# Mutating a minibinder against a pilus formation protein

The target is the pilus formation protein N-terminal domain-containing protein of a Magnetococcales bacterium.

Target sequence: MISVTQKIRAGLAVLVIGMGSARADGVLTPAHGGKMVESHGQRLELTVRESTVDLFLADHGNQPISAMGATGKVVFLVNGKRVETAINPAGENRLSGNAPEAVTGFSSAVITVERDGKPLSARISATH

Starting binder sequence: SPAITEAKRRHIRSLDRIIDGFEEAHDAARARGDKALQKRLEREYERRLDREFDENPRKVAALQ

A model of the two together, with the target as the first chain:
């Protein structure tokens, strides 16, 4: 009973509304099927496939920004374990790296990028 | 702006401290098999990250 009740809490009712109506009220669609976050006027899209980690750089209008000259890292939390991967330019607006283990089930990701001496950070949480 | 860059670098150092402190404490809790402590540490980690990512944009905006 408890676990079923926990799954049906108010969040589930919200999910019915949110899942049945992909928000037409201005929610931007990720260009690469990932999770998007905005930091200081830049938009970042994180994708993970097993241990492959990609970060796509865009401006506040979703126009691609070259990844040339950038470096970064992503620190994941996967089942309470810290998993870190460096990400480096991989063509166009993409930074890419390979984590030492699968990160597809992460609950948290802390992203840091540096380009031209200018740092940028962002956070993605599965609970948001 | 050098001031904005320094505020962002200080934020990055703070993130590194939060992450490193969490890893040390969580690894110790895992080694002891203390699952309740592991969960408590994960919640505290998320709260510290929330606070840090809430504060930095305000500090940077104040410098612009």
């Amino acid at each position: 009973m408890i676990s079923v009740t926990q799954k049906i809490r108010a969040g589930l009712a919200v999910l019915v509304i949110g899942m049945g109506s992909a928000r037409a009220d201005g929610v931007l669609t990720p260009a690469h099927g990932g999770k998007m976050v905005e930091s200081h006027g830049q938009r970042l899209e994180l994708t993970v496939r097993e241990s492959t980690v990609d970060l796509f750089l865009a401006d506040h209008g979703n126009q691609p920004i070259s990844a040339m000259g950038a470096t970064g890292k992503v620190v994941f939390l996967v089942n309470g374990k810290r998993v870190e991967t460096a990400i480096n330019p991989a063509g166009e607006n993409r930074l890419s790296g390979n984590a030492p283990e699968a990160v597809t089930g992460f609950s948290s990701a802390v992203i840091t990028v540096e380009r031209d001496g200018k740092p940028l950070s962002a956070r993605i949480s599965a609970t948001h | 702006s050098p001031a904005i860059t320094e505020a962002k670098r200080r934020h990055i150092r703070s993130l590194d401290r939060i992450i490193d402190g969490f890893e040390e404490a969580h690894d110790a809790a895992r080694a002891r098999g203390d699952k309740a402590l592991q969960k408590r540490l994960e919640r505290e980690y998320e709260r510290r990250l929330d606070r840090e990512f809430d504060e930095n944009p305000r500090k940077v905006a104040a410098l612009q």

All structures and binding outcomes here are computed predictions, and none comes from an experiment.

## Glu55Arg

Q: Glu55, in the binder's second helix, has no steady contact with the target. What happens when it becomes arginine?

A: Computed binding goes down sharply, so the starting design remains the current lead. Arg55 finds no lasting partner either, but the binder shifts and its Val60 leaves the target's His40. The charge reversal may act indirectly, since local contacts do not explain the loss.

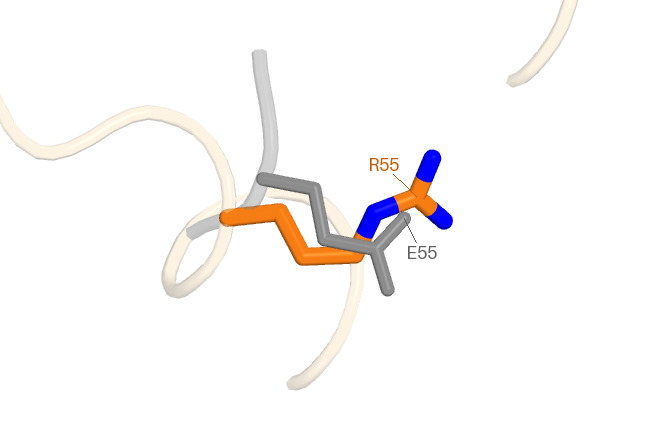
Glu55Arg, with the old side chain in gray and the new in orange; target residues, blue in these close-ups, are too distant to appear. These views use one predicted model apiece and draw its polar contacts as dashes; the description keeps to bonds found in a majority of the models.

## Phe53Met

Q: Phe53, also in the second helix, lies against the target's Val110, Ser121, Ala122 and Arg123. How does methionine compare?

A: Predicted binding is weaker, and the mutation is dropped. Met53 keeps the other partners but loses Val110. A broad ring probably covers this stretch of sheet better than a slender chain.

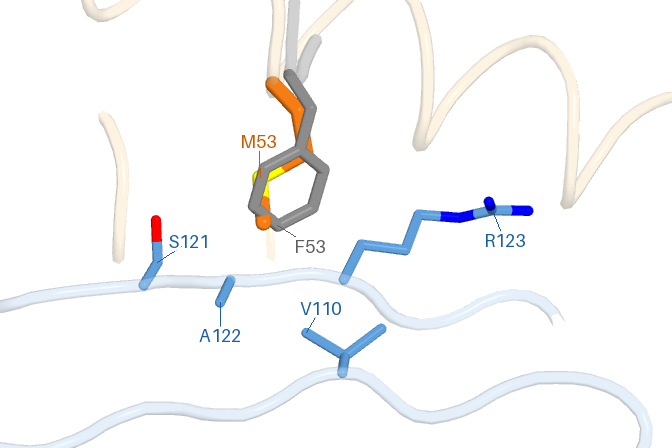
Phe53Met beside the target's Val110, Ser121, Ala122 and Arg123.

## Leu49Trp

Q: One turn away, the binder's Leu49 rests on the target's Val110 and Arg123. What does tryptophan do here?

A: The mutant underperforms badly in silico and is set aside. The complex cannot be modelled with confidence, so no new contacts can be assigned. The indole may be too bulky for the space leucine fills.

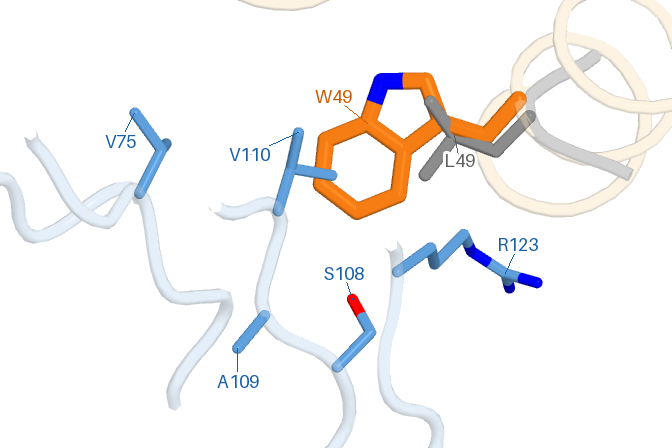
Leu49Trp with the target's Val75, Ser108, Ala109, Val110 and Arg123.

## Phe22Ile

Q: Phe22, in the binder's first helix, sits against the target's Leu77. What follows a change to isoleucine?

A: Predicted binding is greatly reduced, and phenylalanine stays. Ile22 misses Leu77 and only grazes the target's Arg82, while the binder's Asn56 loses its hydrogen bond to the target's His40. Both side chains are hydrophobic, so reach and shape are the likely difference.

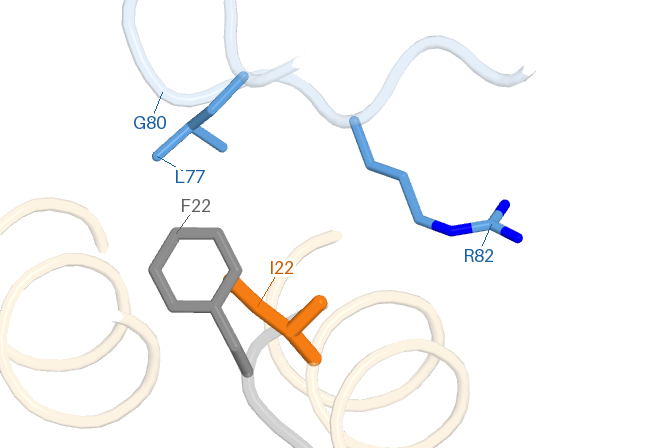
Phe22Ile near the target's Leu77, Gly80 and Arg82.

## Glu42Val

Q: Glu42, in the binder's second helix, leans on Gly80 in a target loop. How does valine fare?

A: Predicted binding is essentially unchanged, and the current lead stays. Val42 gives up Gly80 and just brushes the target's Leu77. Neither the charge nor the glycine contact seems to contribute much.

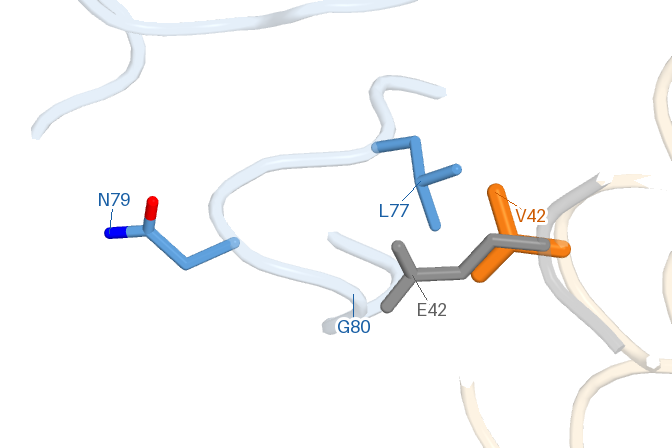
Glu42Val with the target's Leu77, Asn79 and Gly80.

## Lys8Phe

Q: Lys8, early in the binder's first helix, lies against the target's His40 and Pro119. What is the effect of phenylalanine?

A: Computed binding goes down steeply, and the mutant is discarded. Phe8 touches Pro119 and Leu120 but not His40, and the binder moves. Its Arg9 loses the target's Glu114 and Gly117, and its Leu15 replaces Ile19 on the target's Val110. The rigid ring appears to fit only at the expense of neighboring contacts.

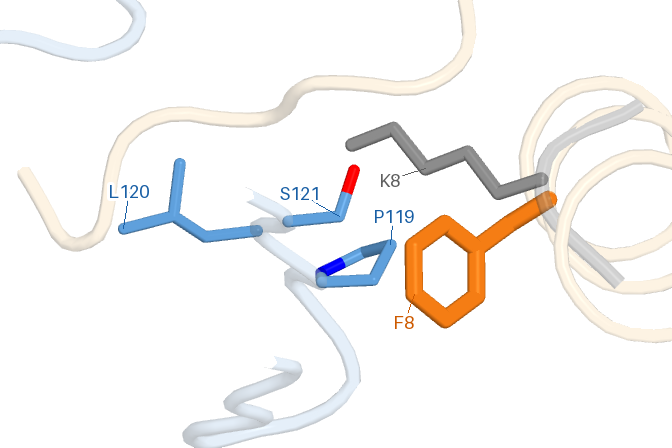
Lys8Phe, with the old binder overlaid on the new pose, by the target's Pro119, Leu120 and Ser121.

## Glu23Leu

Q: Glu23, in the binder's first helix, lies along the target's Arg82 and forms a salt bridge with it. What if it becomes leucine?

A: Predicted binding is much weaker, so the mutation is not kept. Leu23 still touches Arg82 but cannot pair with its charge, and the distant hydrogen bond from the binder's Asn56 to the target's His40 disappears. One substitution cannot show whether charge or shape is responsible.

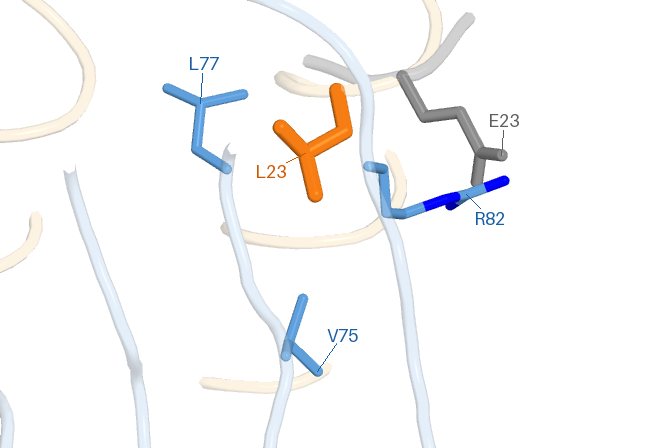
Glu23Leu with the target's Val75, Leu77 and Arg82.

## Lys8Met

Q: Back at the binder's Lys8, which touches the target's His40 and Pro119, how does methionine perform?

A: Computed binding goes up, and this mutant becomes the current lead. Met8 keeps both partners and adds the target's Leu120. Methionine is flexible like lysine but uncharged, which probably lets it settle on this partly nonpolar patch without the displacement seen with phenylalanine.

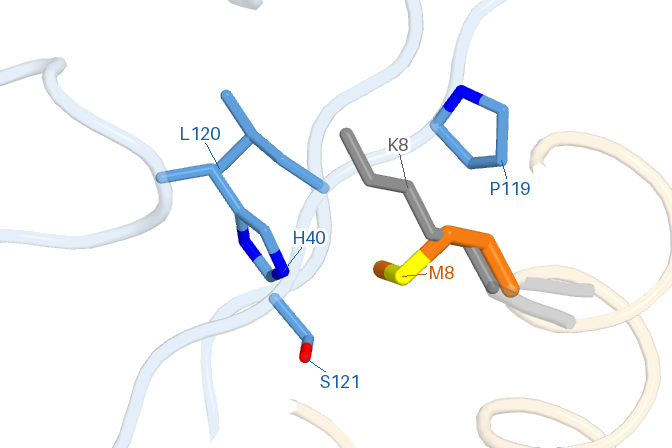
Lys8Met among the target's His40, Pro119, Leu120 and Ser121.

## Glu23Leu on the Met8 background

Q: With Met8 in place, the binder's Glu23 still pairs with the target's Arg82. What does leucine do now?

A: The mutant underperforms the current lead in silico, and Glu23 stays. Leu23 again touches Arg82 without a salt bridge, though nothing is lost elsewhere this time. Leucine seems to offer too little in exchange for what it replaces.

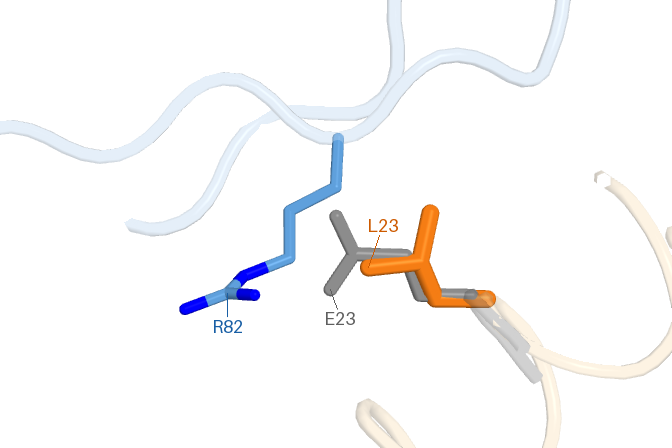
Glu23Leu next to the target's Arg82.

## Glu42Pro

Q: What happens if the binder's Glu42, resting on the target's Gly80, becomes proline?

A: Predicted binding falls a long way, and the mutant is dropped. Pro42 makes no steady contact, and the binder's Tyr45 comes off the target's Leu77. The binder's Phe22 now touches the target's Lys81, and its Glu46 hydrogen-bonds to the target's Ser107. Since valine was tolerated, the likely cause is proline distorting the helix, as it lacks a backbone NH.

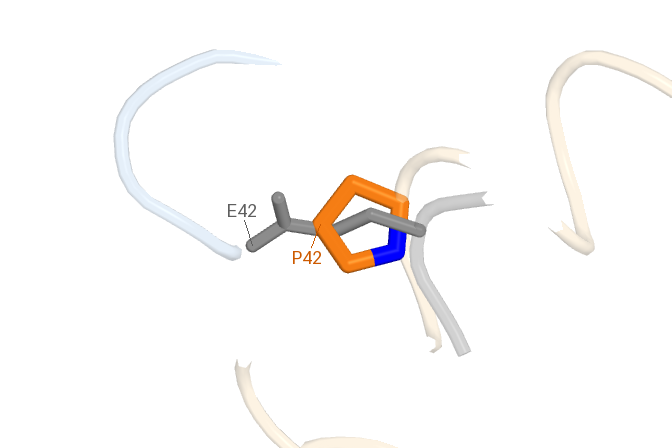
Glu42Pro, with the old binder overlaid on the new pose and no target residue close enough to draw.

## Met8Glu

Q: The binder's Met8 touches the target's His40, Pro119 and Leu120. How does glutamate compare?

A: Predicted binding is far weaker, so methionine is retained. Glu8 still touches Pro119 and Leu120, and it hydrogen-bonds to His40 and to the target's Ser121, including its backbone. The binder's Arg58 also reaches His40. These gains may not repay the cost of stripping water from a carboxylate, which fits methionine also doing better than charged lysine.

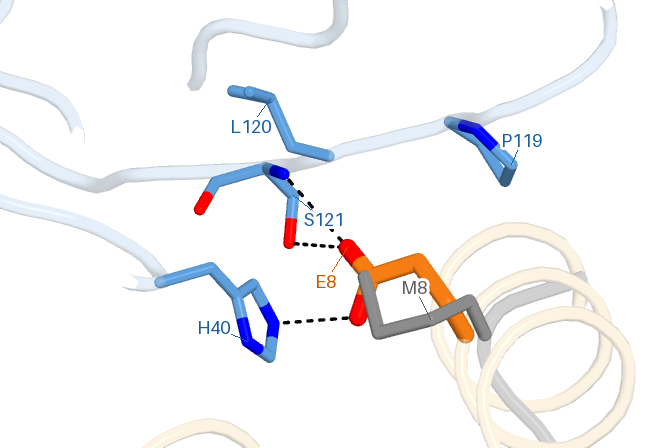
Met8Glu with the target's His40, Pro119, Leu120 and Ser121.

## Glu23Trp

Q: What does tryptophan do in place of the binder's Glu23, the salt-bridge partner of the target's Arg82?

A: Computed binding stays about level, and the current lead is kept. Trp23 spreads over the target's Leu77, Gly80, Lys81 and Arg82. Meanwhile the binder's Ile19 loses Arg82, its Phe22 loses Leu77, and its His26 loses a hydrogen bond to the Gly80 backbone. The ring seems to take over its neighbors' contacts with no net gain.

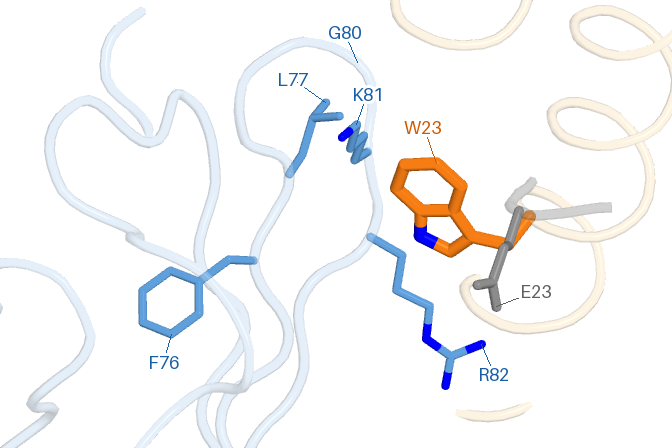
Glu23Trp against the target's Phe76, Leu77, Gly80, Lys81 and Arg82.

## Asp16Pro

Q: Asp16, midway along the binder's first helix, forms a salt bridge with the target's Lys73. How does proline fare?

A: Predicted binding is reduced, and aspartate stays. Pro16 has no steady partner. The binder's Ile12 picks up the target's Ser121, but its Ile19 slips off the target's Val110. The lost charge pair and strain in the helix could both contribute, and this mutant cannot separate them.

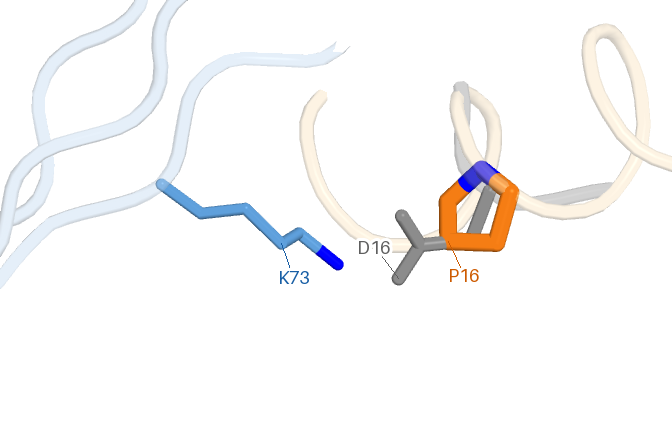
Asp16Pro near the target's Lys73.

## Glu23Val

Q: The binder's Glu23 lies along the target's Arg82 and pairs with its charge. What is the effect of valine?

A: This mutant outperforms the current lead in silico and takes its place, carrying Met8 and Val23. Val23 only grazes the target's Leu77, Gly80 and Arg82. The binder's Tyr45 now lies against the target's Ser108 and hydrogen-bonds to it, while its His26 loses the Gly80 hydrogen bond and its Leu49 leaves the target's Val110.

The Glu23 salt bridge is evidently dispensable, so its loss alone cannot explain the leucine results. A compact side chain may let the helices settle in a way that leucine and tryptophan do not.

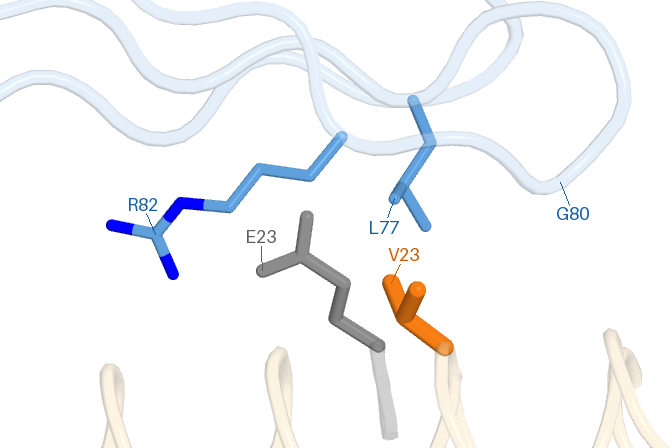
Glu23Val with the target's Leu77, Gly80 and Arg82.

## Ile12Ala

Q: Ile12, in the binder's first helix, rests on the target's Thr112 and Pro119. What follows a change to alanine?

A: Computed binding goes down, and the mutation is dropped. Ala12 makes no steady contact. The binder's Met8 also loses the target's His40, and its Arg9 loses the target's Glu114 and Gly117. Isoleucine's bulk probably seats this whole end of the helix.

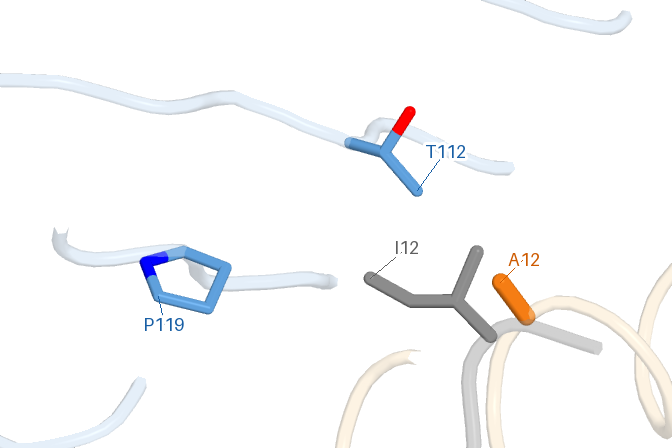
Ile12Ala beside the target's Thr112 and Pro119.

## Ile12Thr

Q: How does threonine, which is branched like isoleucine, do at the binder's position 12, facing the target's Thr112 and Pro119?

A: Predicted binding is weaker here too, so Ile12 remains. Thr12 holds neither partner, and the binder's Met8 and Arg9 lose the same contacts as with alanine. Branching alone seems insufficient without a larger nonpolar surface.

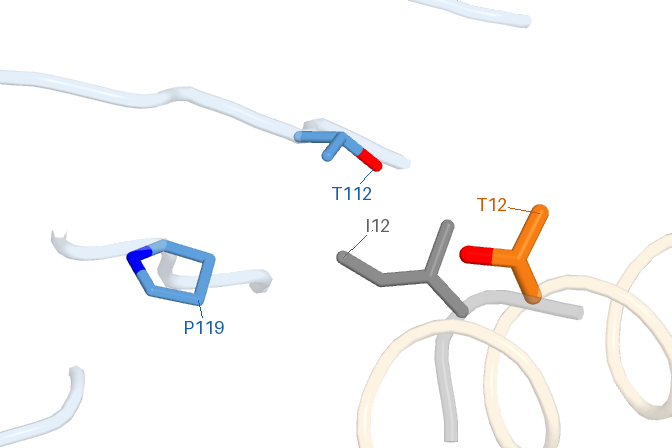
Ile12Thr beside the target's Thr112 and Pro119.

## Glu46Tyr

Q: Glu46, in the binder's second helix, forms a salt bridge with the target's Arg123. What if it becomes tyrosine?

A: Predicted binding is about the same, and the current lead stands. Tyr46 hydrogen-bonds to the backbone of the target's Ser107 and lies against Ser108, while the binder's Leu49 regains the target's Val110. These contacts plausibly offset the lost salt bridge, and the binder's Asp50 still pairs with Arg123.

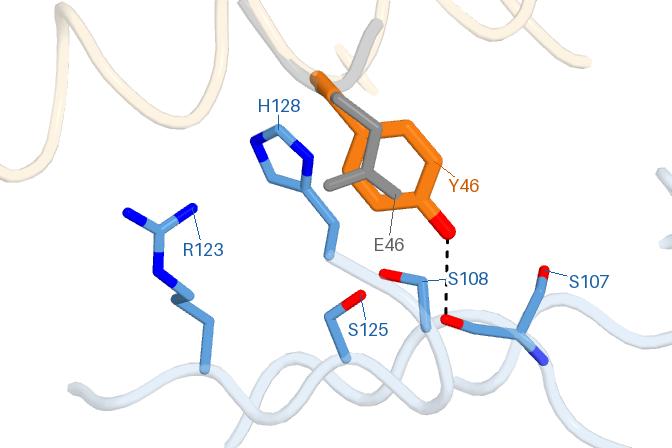
Glu46Tyr with the target's Ser107, Ser108, Arg123, Ser125 and His128.

## Arg9Trp

Q: Arg9, in the binder's first helix, forms a salt bridge with the target's Glu114 and a hydrogen bond to the Gly117 backbone. How does tryptophan compare?

A: Computed binding hardly moves, and the mutation is not carried forward. Trp9 keeps the Gly117 hydrogen bond and lies against Glu114 and the target's Pro119. Ring packing appears to make up for the missing charge pair.

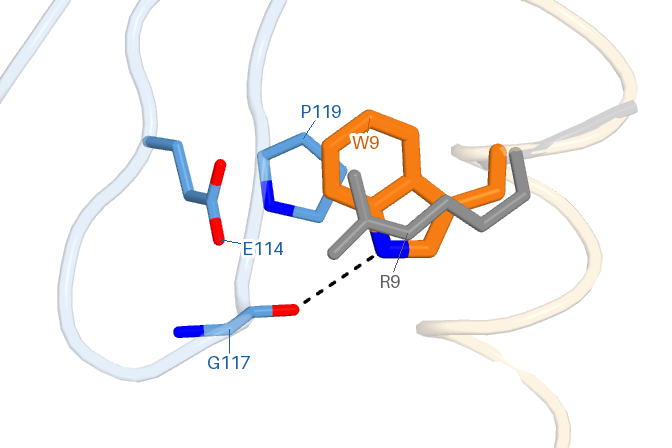
Arg9Trp with the target's Glu114, Gly117 and Pro119.

## The final design

The best design overall is Lys8Met/Glu23Val. Its predicted binding is far stronger than that of the starting design, and its interface is modelled with confidence.

Final binder sequence: SPAITEAMRRHIRSLDRIIDGFVEAHDAARARGDKALQKRLEREYERRLDREFDENPRKVAALQ

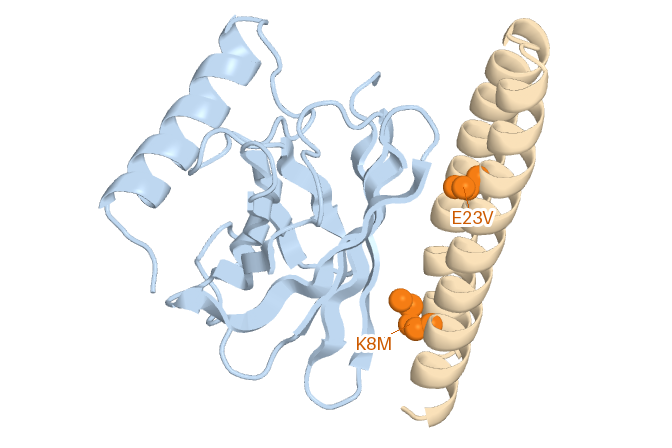
The final complex, with the target in pale blue, the binder in pale orange and the mutated Met8 and Val23 side chains as orange spheres.

## What this target wants from a binder

The predictions favor well-fitted nonpolar side chains along the target's sheet. In the binder's first helix, that means flexible, uncharged methionine at position 8 against the target's His40, Pro119 and Leu120, isoleucine at 12 on Thr112 and Pro119, and an aromatic ring at 22 reaching Leu77. Compact valine does best at 23, despite barely meeting the target. In the second helix, they favor leucine at 49 by the target's Arg123 and phenylalanine at 53 across Ser121 to Arg123. The binder's Ile19 and Tyr45 also pack against the sheet, though neither was varied.

Acidic binder residues meet the target's arginines in the final model: Asp16 and Asp20 pair with Arg82, and Glu46 and Asp50 with Arg123. Some salt bridges look replaceable, since aromatic residues at binder positions 9 and 46 leave predicted binding about level.

The predictions argue against proline at helical positions 16 and 42, phenylalanine or a charge at 8, smaller side chains at 12, 22 and 53, leucine at 23 and tryptophan at 49. They also disfavor arginine at 55, even though that position makes no steady contact with the target.